# Nanobody variants against an acylphosphatase

The target is acylphosphatase from *Colwellia psychrerythraea*.

Target sequence: MNVSYIAHISGRVQGVYFRASSQQQAIEYSLSGYARNLADGDVEVLLCGDEENIEKMLLWLAHGPEQAKVTEIQHEKVPWQEHHFFSIG

Starting nanobody, numbered sequentially along the chain: DVQLVESGGGLVQPGGSLRLSCAASGRGVGLHAMGWFRQAPGKEREFIGAIRPISGRTYYAVSEKGRFTISRDNSKNTLYLQMNSLRPEDTAVYYCAALDPSGPRSASGKDNYWGQGTLVTVSS

This is the structural model for those sequences.
Amino acid sequence: MNVSYIAHISGRVQGVYFRASSQQQAIEYSLSGYARNLADGDVEVLLCGDEENIEKMLLWLAHGPEQAKVTEIQHEKVPWQEHHFFSIG
Amino acid sequence: DVQLVESGGGLVQPGGSLRLSCAASGRGVGLHAMGWFRQAPGKEREFIGAIRPISGRTYYAVSEKGRFTISRDNSKNTLYLQMNSLRPEDTAVYYCAALDPSGPRSASGKDNYWGQGTLVTVSS
């Protein structure tokens, strides 16, 4: 079942390859969407695809790549958004 | 990271009911699928069933005959196992687990987080 979730990741998450690592992991889980840095230092991630794979991706995002230090993750189901790949921007 | 504490075990008569609780805490615990296992003396730990973190869908071992129901209260980070029509063969230590995505049904549970267990004894 194809759904979309938005996630907001807080902590030391910019400048640590978080967005690039998220893209790699999203591809592994066959998810589309995006990862982008926010002005406040957080990262916003849109996940689109199968809900079971989004669950796995959200758990991955709660920990992030080795260099990141995630302190908080929030997520929300949002209306379906069509994306053909996972971008960084 | 994840800490799990089971409670609610005890002595119950055959045909009785018991509800086990598992208090969960730690970073990302709400995003784990959560499951129940049990281990009778001298036996391997056996999977009972699990619940997915976001969809809330439950799934049970093929051998499970519908006497047990798994539920989750996300506001309290608490997992429950409702056990009905208990029999002496249900005597075991019951374990709560926060499941590893790669192997949620694995009895070995190498990458799962485990609680200490709670003993259920079904006897006259």
């Amino acid at each position: 079942m194809n759904v979309s979730y938005i996630a907001h990741i807080s902590g030391r998450v910019q400048g640590v390859y978080f967005r690039a690592s998220s893209q790699q992991q999203a591809i592994e889980y066959s998810l589309s969407g995006y990862a982008r840095n926010l002005a406040d230092g957080d990262v916003e991630v849109l996940l689109c695809g199968d809900e079971e794979n989004i669950e796995k991706m959200l758990l991955w995002l709660a920990h992030g790549p080795e260099q990141a230090k995630v302190t908080e993750i929030q997520h929300e189901k949002v209306p379906w958004q069509e994306h053909h790949f996972f971008s960084i921007g | 990271d994840v800490q799990l504490v089971e409670s609610g075990g005890g002595l119950v008569q055959p045909g009785g009911s018991l509800r086990l609780s598992c208090a969960a805490s730690g970073r990302g615990v709400g995003l784990h699928a959560m499951g129940w296992f049990r281990q009778a003396p001298g036996k391997e730990r056996e999977f009972i069933g699990a619940i997915r973190p976001i969809s809330g869908r439950t799934y049970y071992a093929v051998s499970e005959k519908g006497r047990f129901t798994i539920s989750r209260d996300n506001s309290k980070n608490t997992l429950y196992l409702q056990m009905n029509s208990l029999r002496p063969e249900d005597t075991a230590v019951y374990y709560c687990a926060a499941l590893d995505p790669s192997g949620p049904r694995s009895a070995s549970g190498k990458d799962n987080y485990w609680g200490q267990g709670t003993l259920v004894t079904v006897s006259s």

All structures and outcomes here are computed, so each verdict describes the quality of a predicted interface and rests on no experiment.

## CDR2 and target Glu55

The starting nanobody serves as the reference. What does Ser55Gly, in CDR2, do to it?

The variant is a poorer predicted binder. The backbone of binder Ser55 hydrogen-bonds to target Glu55, whereas the glycine variant cannot be placed reliably on the target. Glycine has the same backbone groups, so the serine side chain may help hold the turn in a shape that presents them.

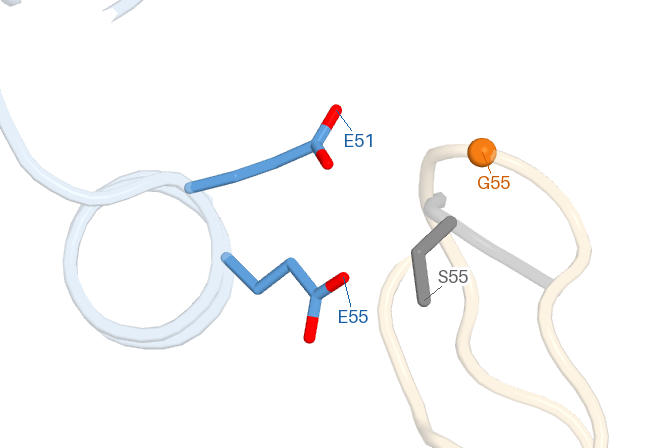
Ser55Gly is shown near target Glu51 and Glu55, with the old residue gray, the new one orange and the target's residues blue. In every panel, a dashed line is a polar contact in that particular model; a bond that most other predictions lack is treated as absent in the text.

## CDR1 and the target's leucines

How does the CDR1 replacement Leu31Tyr fare?

It gives a poorer predicted binder. Binder Leu31 rests on a hydrophobic patch made of target Leu58, Leu59 and Ile73, and with tyrosine no dependable complex emerges. A rigid ring with a polar tip probably fits this patch less well.

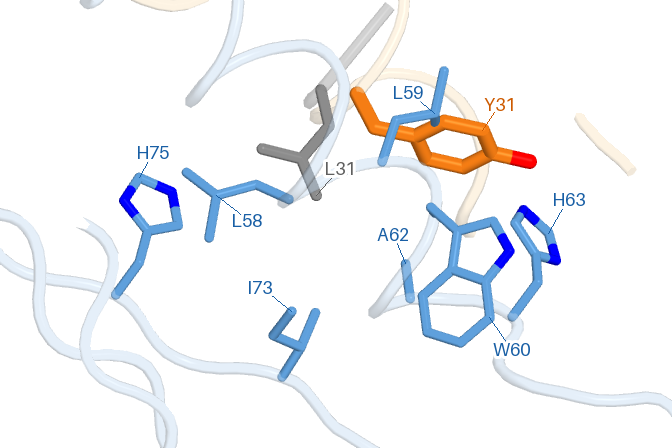
Leu31Tyr is overlaid on the reference pose, near target Leu58, Leu59 and Ile73.

What about a small side chain at the same position, Leu31Ser?

This too is a poorer predicted binder, and its placement is uncertain. Serine is presumably too short and polar to cover the surface that leucine covers.

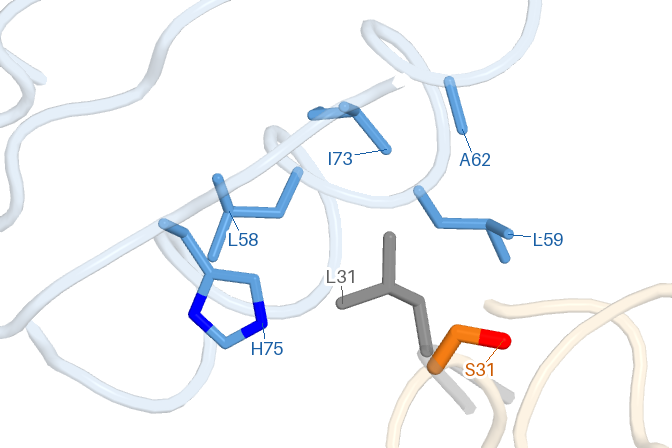
Leu31Ser is overlaid on the reference pose, facing target Leu58, Leu59 and Ile73.

## The loops around target Glu55 and Leu59

His32Lys/Arg52Asn/Pro101Leu alters CDR1, CDR2 and CDR3 together. How does it compare?

The result is a poorer predicted binder. In the reference, binder His32 and Pro101 lie against target Leu59, and binder Arg52 forms a salt bridge with target Glu52. Asparagine cannot supply that charge, but the variant has no trustworthy pose, and the loss cannot be assigned to any one replacement.

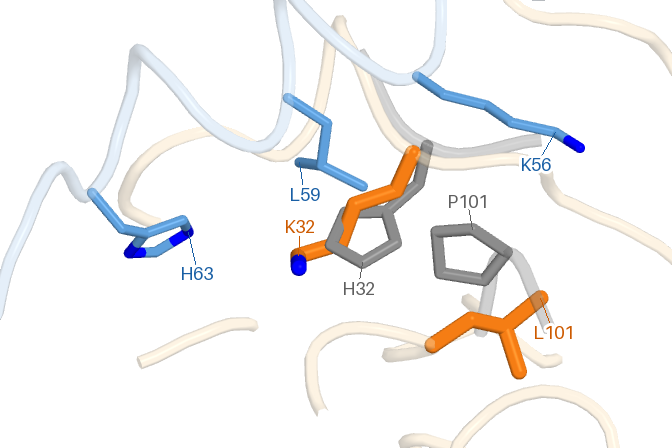
Pro101Leu and His32Lys are overlaid on the reference pose, with target Lys56, Leu59 and His63.

What follows from Gly103Tyr, in CDR3?

The variant is a much better predicted binder and becomes the reference. Neither glycine nor tyrosine keeps a consistent contact with the target, so direct packing does not explain the gain.

The new contacts lie elsewhere. Binder Arg52 adds a salt bridge to target Glu55, binder Ile54 reaches target Leu58, and binder Pro101 settles against target Glu55. Replacing a flexible glycine may steady CDR3 and help the neighboring loops sit closer.

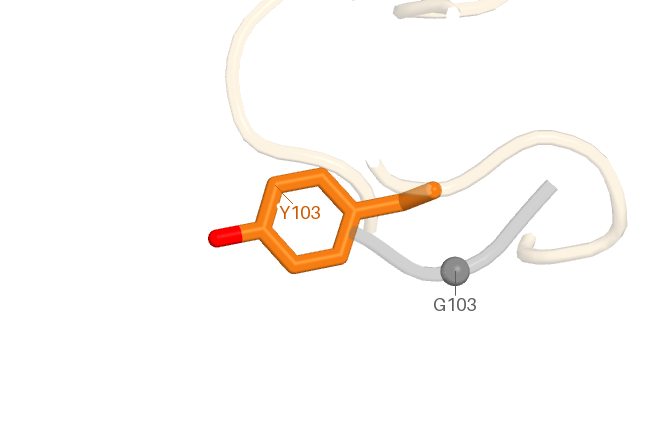
Gly103Tyr is shown with no target residue near enough to draw.

With Tyr103 in place, what is the effect of Pro53Asp in CDR2?

A much poorer predicted binder results. Binder Pro53 lies against target Glu55, while the aspartate variant finds no well-defined position. Likely causes are repulsion between the carboxylates and the loss of proline's restraint on the backbone.

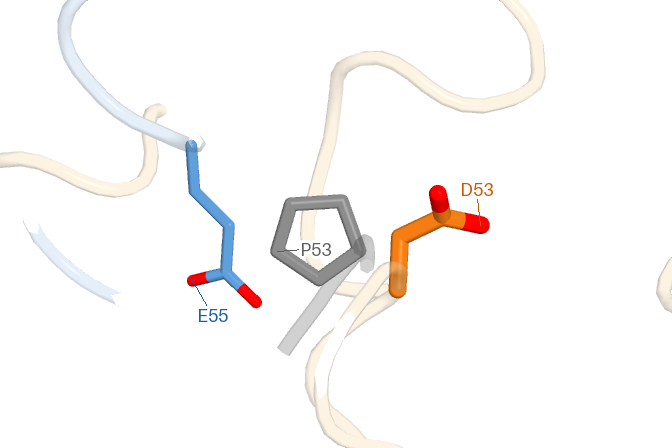
Pro53Asp is shown beside target Glu55.

How does His32Tyr, in CDR1, compare with the reference?

It is a better predicted binder, and Tyr32 is carried forward. Both rings contact target Leu59, while binder Asp111 loses its contact with that leucine. Tyrosine's larger ring may cover the nonpolar side chain more fully, although the contacts alone do not establish this.

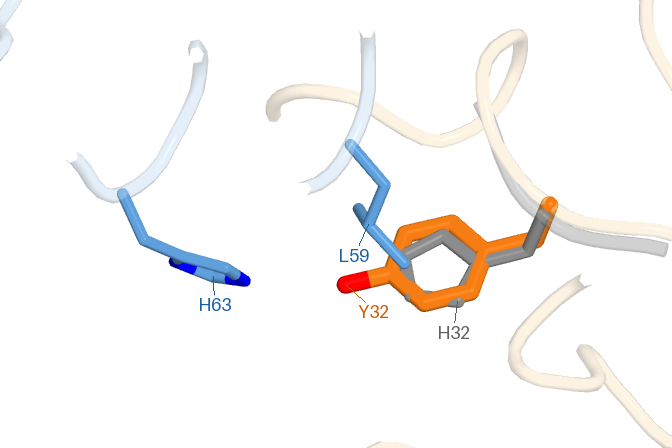
His32Tyr is shown with target Leu59 and His63.

What happens with a positive charge in CDR2, from Pro53Lys?

The nanobody becomes a much poorer predicted binder. Lysine could in principle pair with target Glu55, which the proline touches, but no reliable complex is predicted. Since both charges fare badly, repulsion cannot be the whole story at binder position 53. Proline's compact shape and rigidity probably matter more.

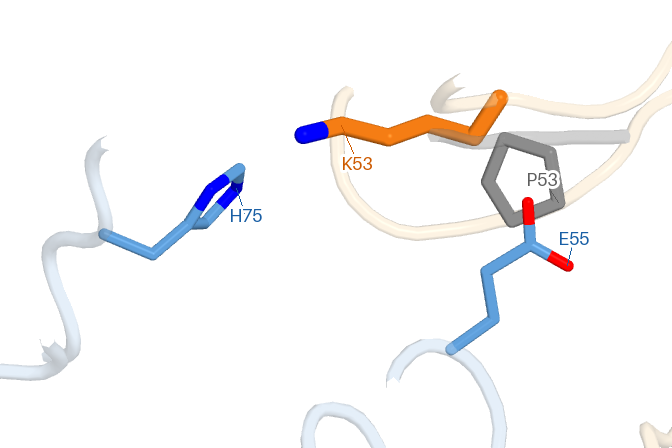
Pro53Lys is overlaid on the reference pose, next to target Glu55.

## The surface around target Leu58

Leu31Ile exchanges a CDR1 side chain for its isomer. What is the outcome?

This variant is a much poorer predicted binder. Isoleucine touches target Leu58 and Leu59, as leucine does in the current reference, and binder Asp111 even regains target Leu59. The contacts therefore leave the drop unexplained. Isoleucine branches closer to the backbone, which might strain the loop.

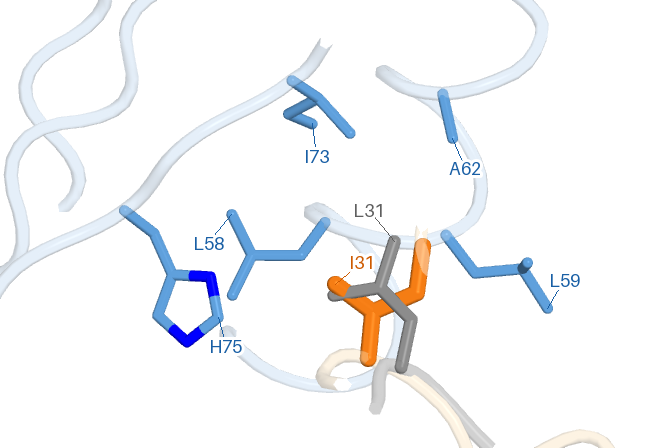
Leu31Ile is shown with target Leu58, Leu59, Ala62, Ile73 and His75.

And the reverse exchange in CDR2, Ile54Leu?

It yields a better predicted binder, which becomes the reference. Binder Leu54 keeps isoleucine's packing against target Tyr5, Glu51, Glu55 and Leu58, along with the backbone hydrogen bond to Glu55. It also reaches the target's own Ile54, and binder Asp111 returns to target Leu59. Branching farther from the backbone seems to suit this site between helix and strand.

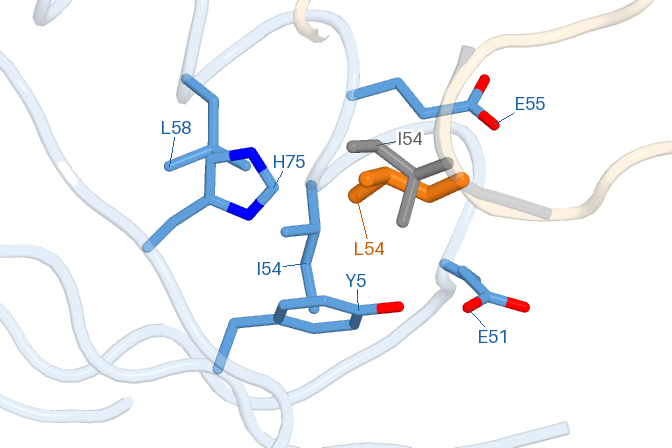
Binder Ile54Leu is shown among target Tyr5, Glu51, Ile54, Glu55 and Leu58.

## Hydrogen bonds to the helix and strand

Next door in CDR2, what does Ser55Asn do?

It makes the nanobody a poorer predicted binder. Serine's backbone hydrogen bond to target Glu55 disappears, and asparagine only grazes target Glu51. Binder Leu54 loses its backbone bond to Glu55 as well. Together with the glycine variant, this suggests that serine supports the geometry of the whole turn.

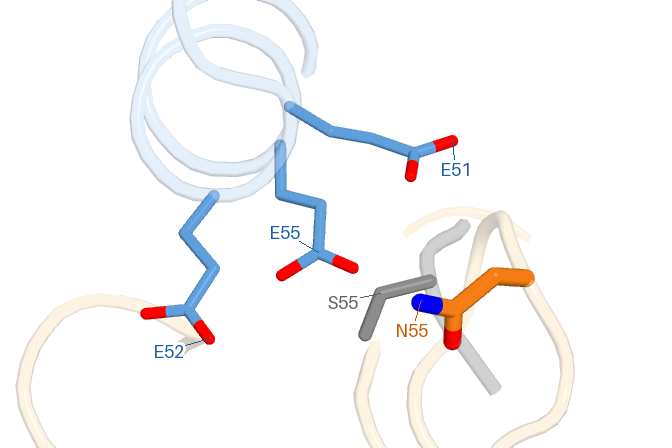
Ser55Asn is shown with target Glu51, Glu52 and Glu55.

Where does Arg27Lys, in CDR1, stand?

It is about as good a predicted binder as the reference, which keeps Arg27. Arginine hydrogen-bonds to the backbone of target Val70 and Thr71, and lysine retains the bond to Thr71. Either long, flexible donor appears adequate for this stretch of backbone.

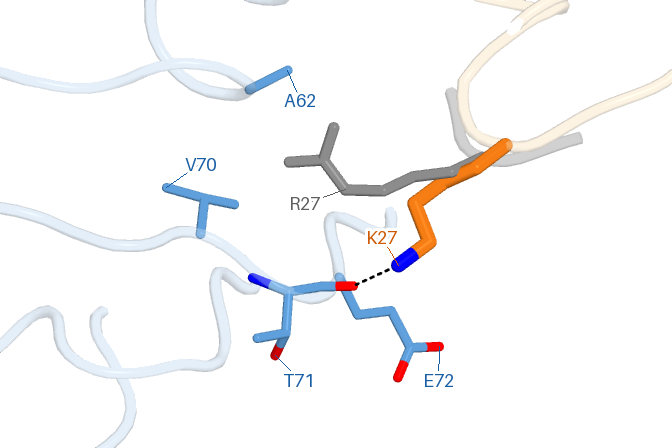
Arg27Lys is shown near target Val70, Thr71 and Glu72.

## Across the helical face

Arg27Trp/Leu31Phe/Ser102Tyr puts aromatic rings into CDR1 and CDR3. How does it fare?

The combination is a much poorer predicted binder. Binder Trp27 trades arginine's hydrogen bonds for one to the backbone of target Ala62 and lies along target Val70 through Ile73. Binder Phe31 adds target Ala62, Ile73 and His75 to leucine's contacts. Binder Tyr102 presses on target Tyr29 and Lys56, which serine only brushes.

Meanwhile, binder Asp111 loses its packing against target Leu59 and its hydrogen bond to target His63. The added bulk may shift how the nanobody sits, though no single replacement can be blamed. Touching more of the target does not guarantee a better predicted interface.

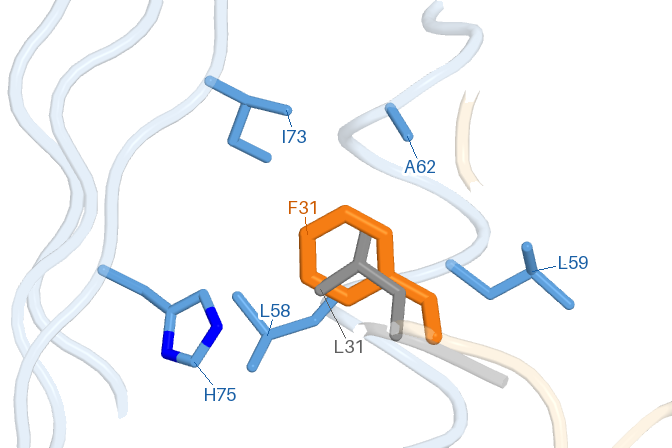
Leu31Phe is shown with target Leu58, Leu59, Ala62, Ile73 and His75.

What does Arg52Leu do in CDR2?

It produces a much poorer predicted binder. Binder Arg52 lies against target Glu52 and forms salt bridges with it and with Glu55, whereas the leucine variant has no dependable placement. A shorter, uncharged side chain presumably leaves this acidic patch without an important partner.

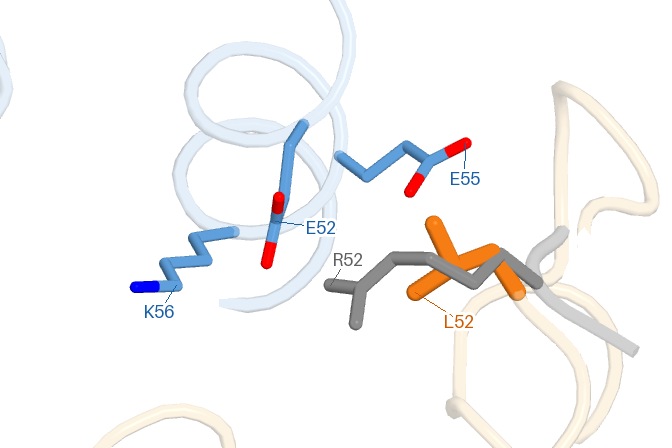
Arg52Leu is shown with target Glu52, Glu55 and Lys56.

How does the nanobody respond to Tyr32Pro in CDR1?

It is a much poorer predicted binder. Proline still touches target Leu59, as tyrosine does, but contacts vanish in the other loops. Binder Leu54 leaves target Ile54, binder Pro101 leaves target Glu55, and binder Asp111 leaves target Leu59. Losing the aromatic ring or constraining the backbone may disturb how the loops sit together.

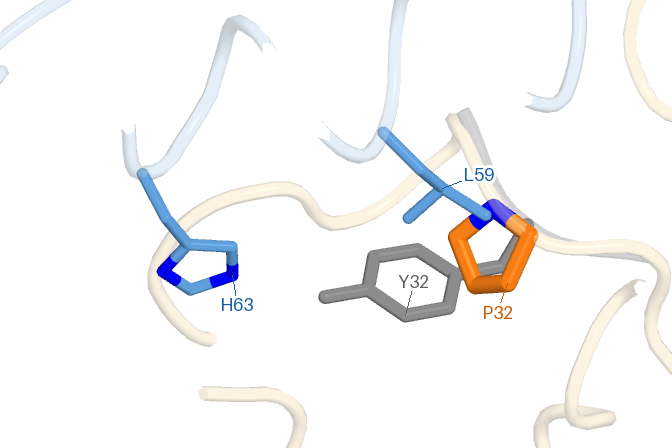
Tyr32Pro is shown beside target Leu59 and His63.

What is the effect of Met34Leu/Ser102Ala/Asp111Asn, spanning CDR1 and CDR3?

This variant is a better predicted binder, and all three replacements are kept. Binder position 34 has no consistent target contact before or after. Binder Ala102 rests against target Lys56, where serine only skims it and Tyr29. Binder Asn111 stays against target His63 but lacks aspartate's hydrogen bond to it and its contact with target Leu59. Binder Leu54 also loses target Ile54 and Leu58.

These contacts do not readily explain the gain, and the credit belongs to the replacements as a group.

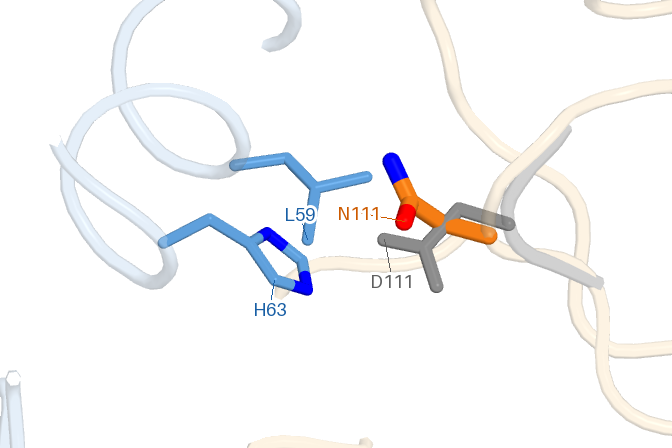
Asp111Asn is shown with target Leu59 and His63.

## The whole interface

The best design carries His32Tyr/Met34Leu/Ile54Leu/Ser102Ala/Gly103Tyr/Asp111Asn. It is a much better predicted binder than the starting nanobody, and its interface is modelled with confidence.

Its sequence is: DVQLVESGGGLVQPGGSLRLSCAASGRGVGLYALGWFRQAPGKEREFIGAIRPLSGRTYYAVSEKGRFTISRDNSKNTLYLQMNSLRPEDTAVYYCAALDPAYPRSASGKNNYWGQGTLVTVSS

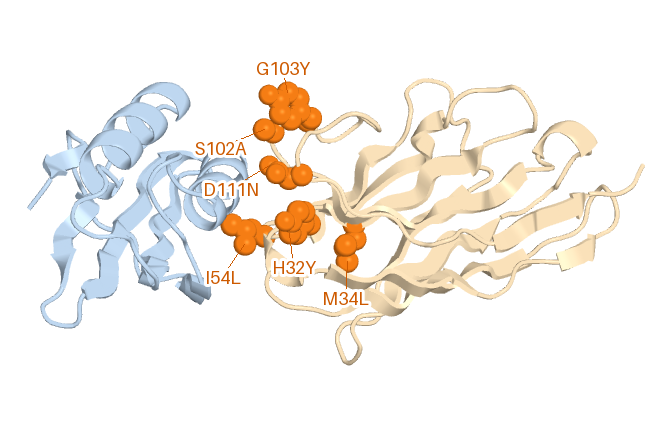
The final complex is shown with the target pale blue, the binder pale orange and the side chains that differ from the start as orange spheres.

The predictions favor a binder that matches both the acidic and the nonpolar parts of the target helix. Around target Glu52 and Glu55, they favor arginine at binder position 52, proline at 53, leucine at 54 and serine at 55, which together supply charge, packing and backbone hydrogen bonds. Binder Arg57 also pairs with target Glu52, although no variant tests it.

Around target Leu59, they favor leucine at binder position 31 and tyrosine at 32, with binder Asp100 and Pro101 alongside. Tyrosine at binder position 103 is strongly favored, apparently for an indirect role. Arginine or lysine serves at 27, while Ala102 and Asn111, facing target Lys56 and His63, are supported only in combination with binder Leu34.

In the binder, the predictions disfavor removing the charge at 52, putting either charge at 53, glycine or asparagine at 55, proline at 32, and aromatic rings at 27, 31 and 102 together. At position 31, even isoleucine is a poor stand-in for leucine.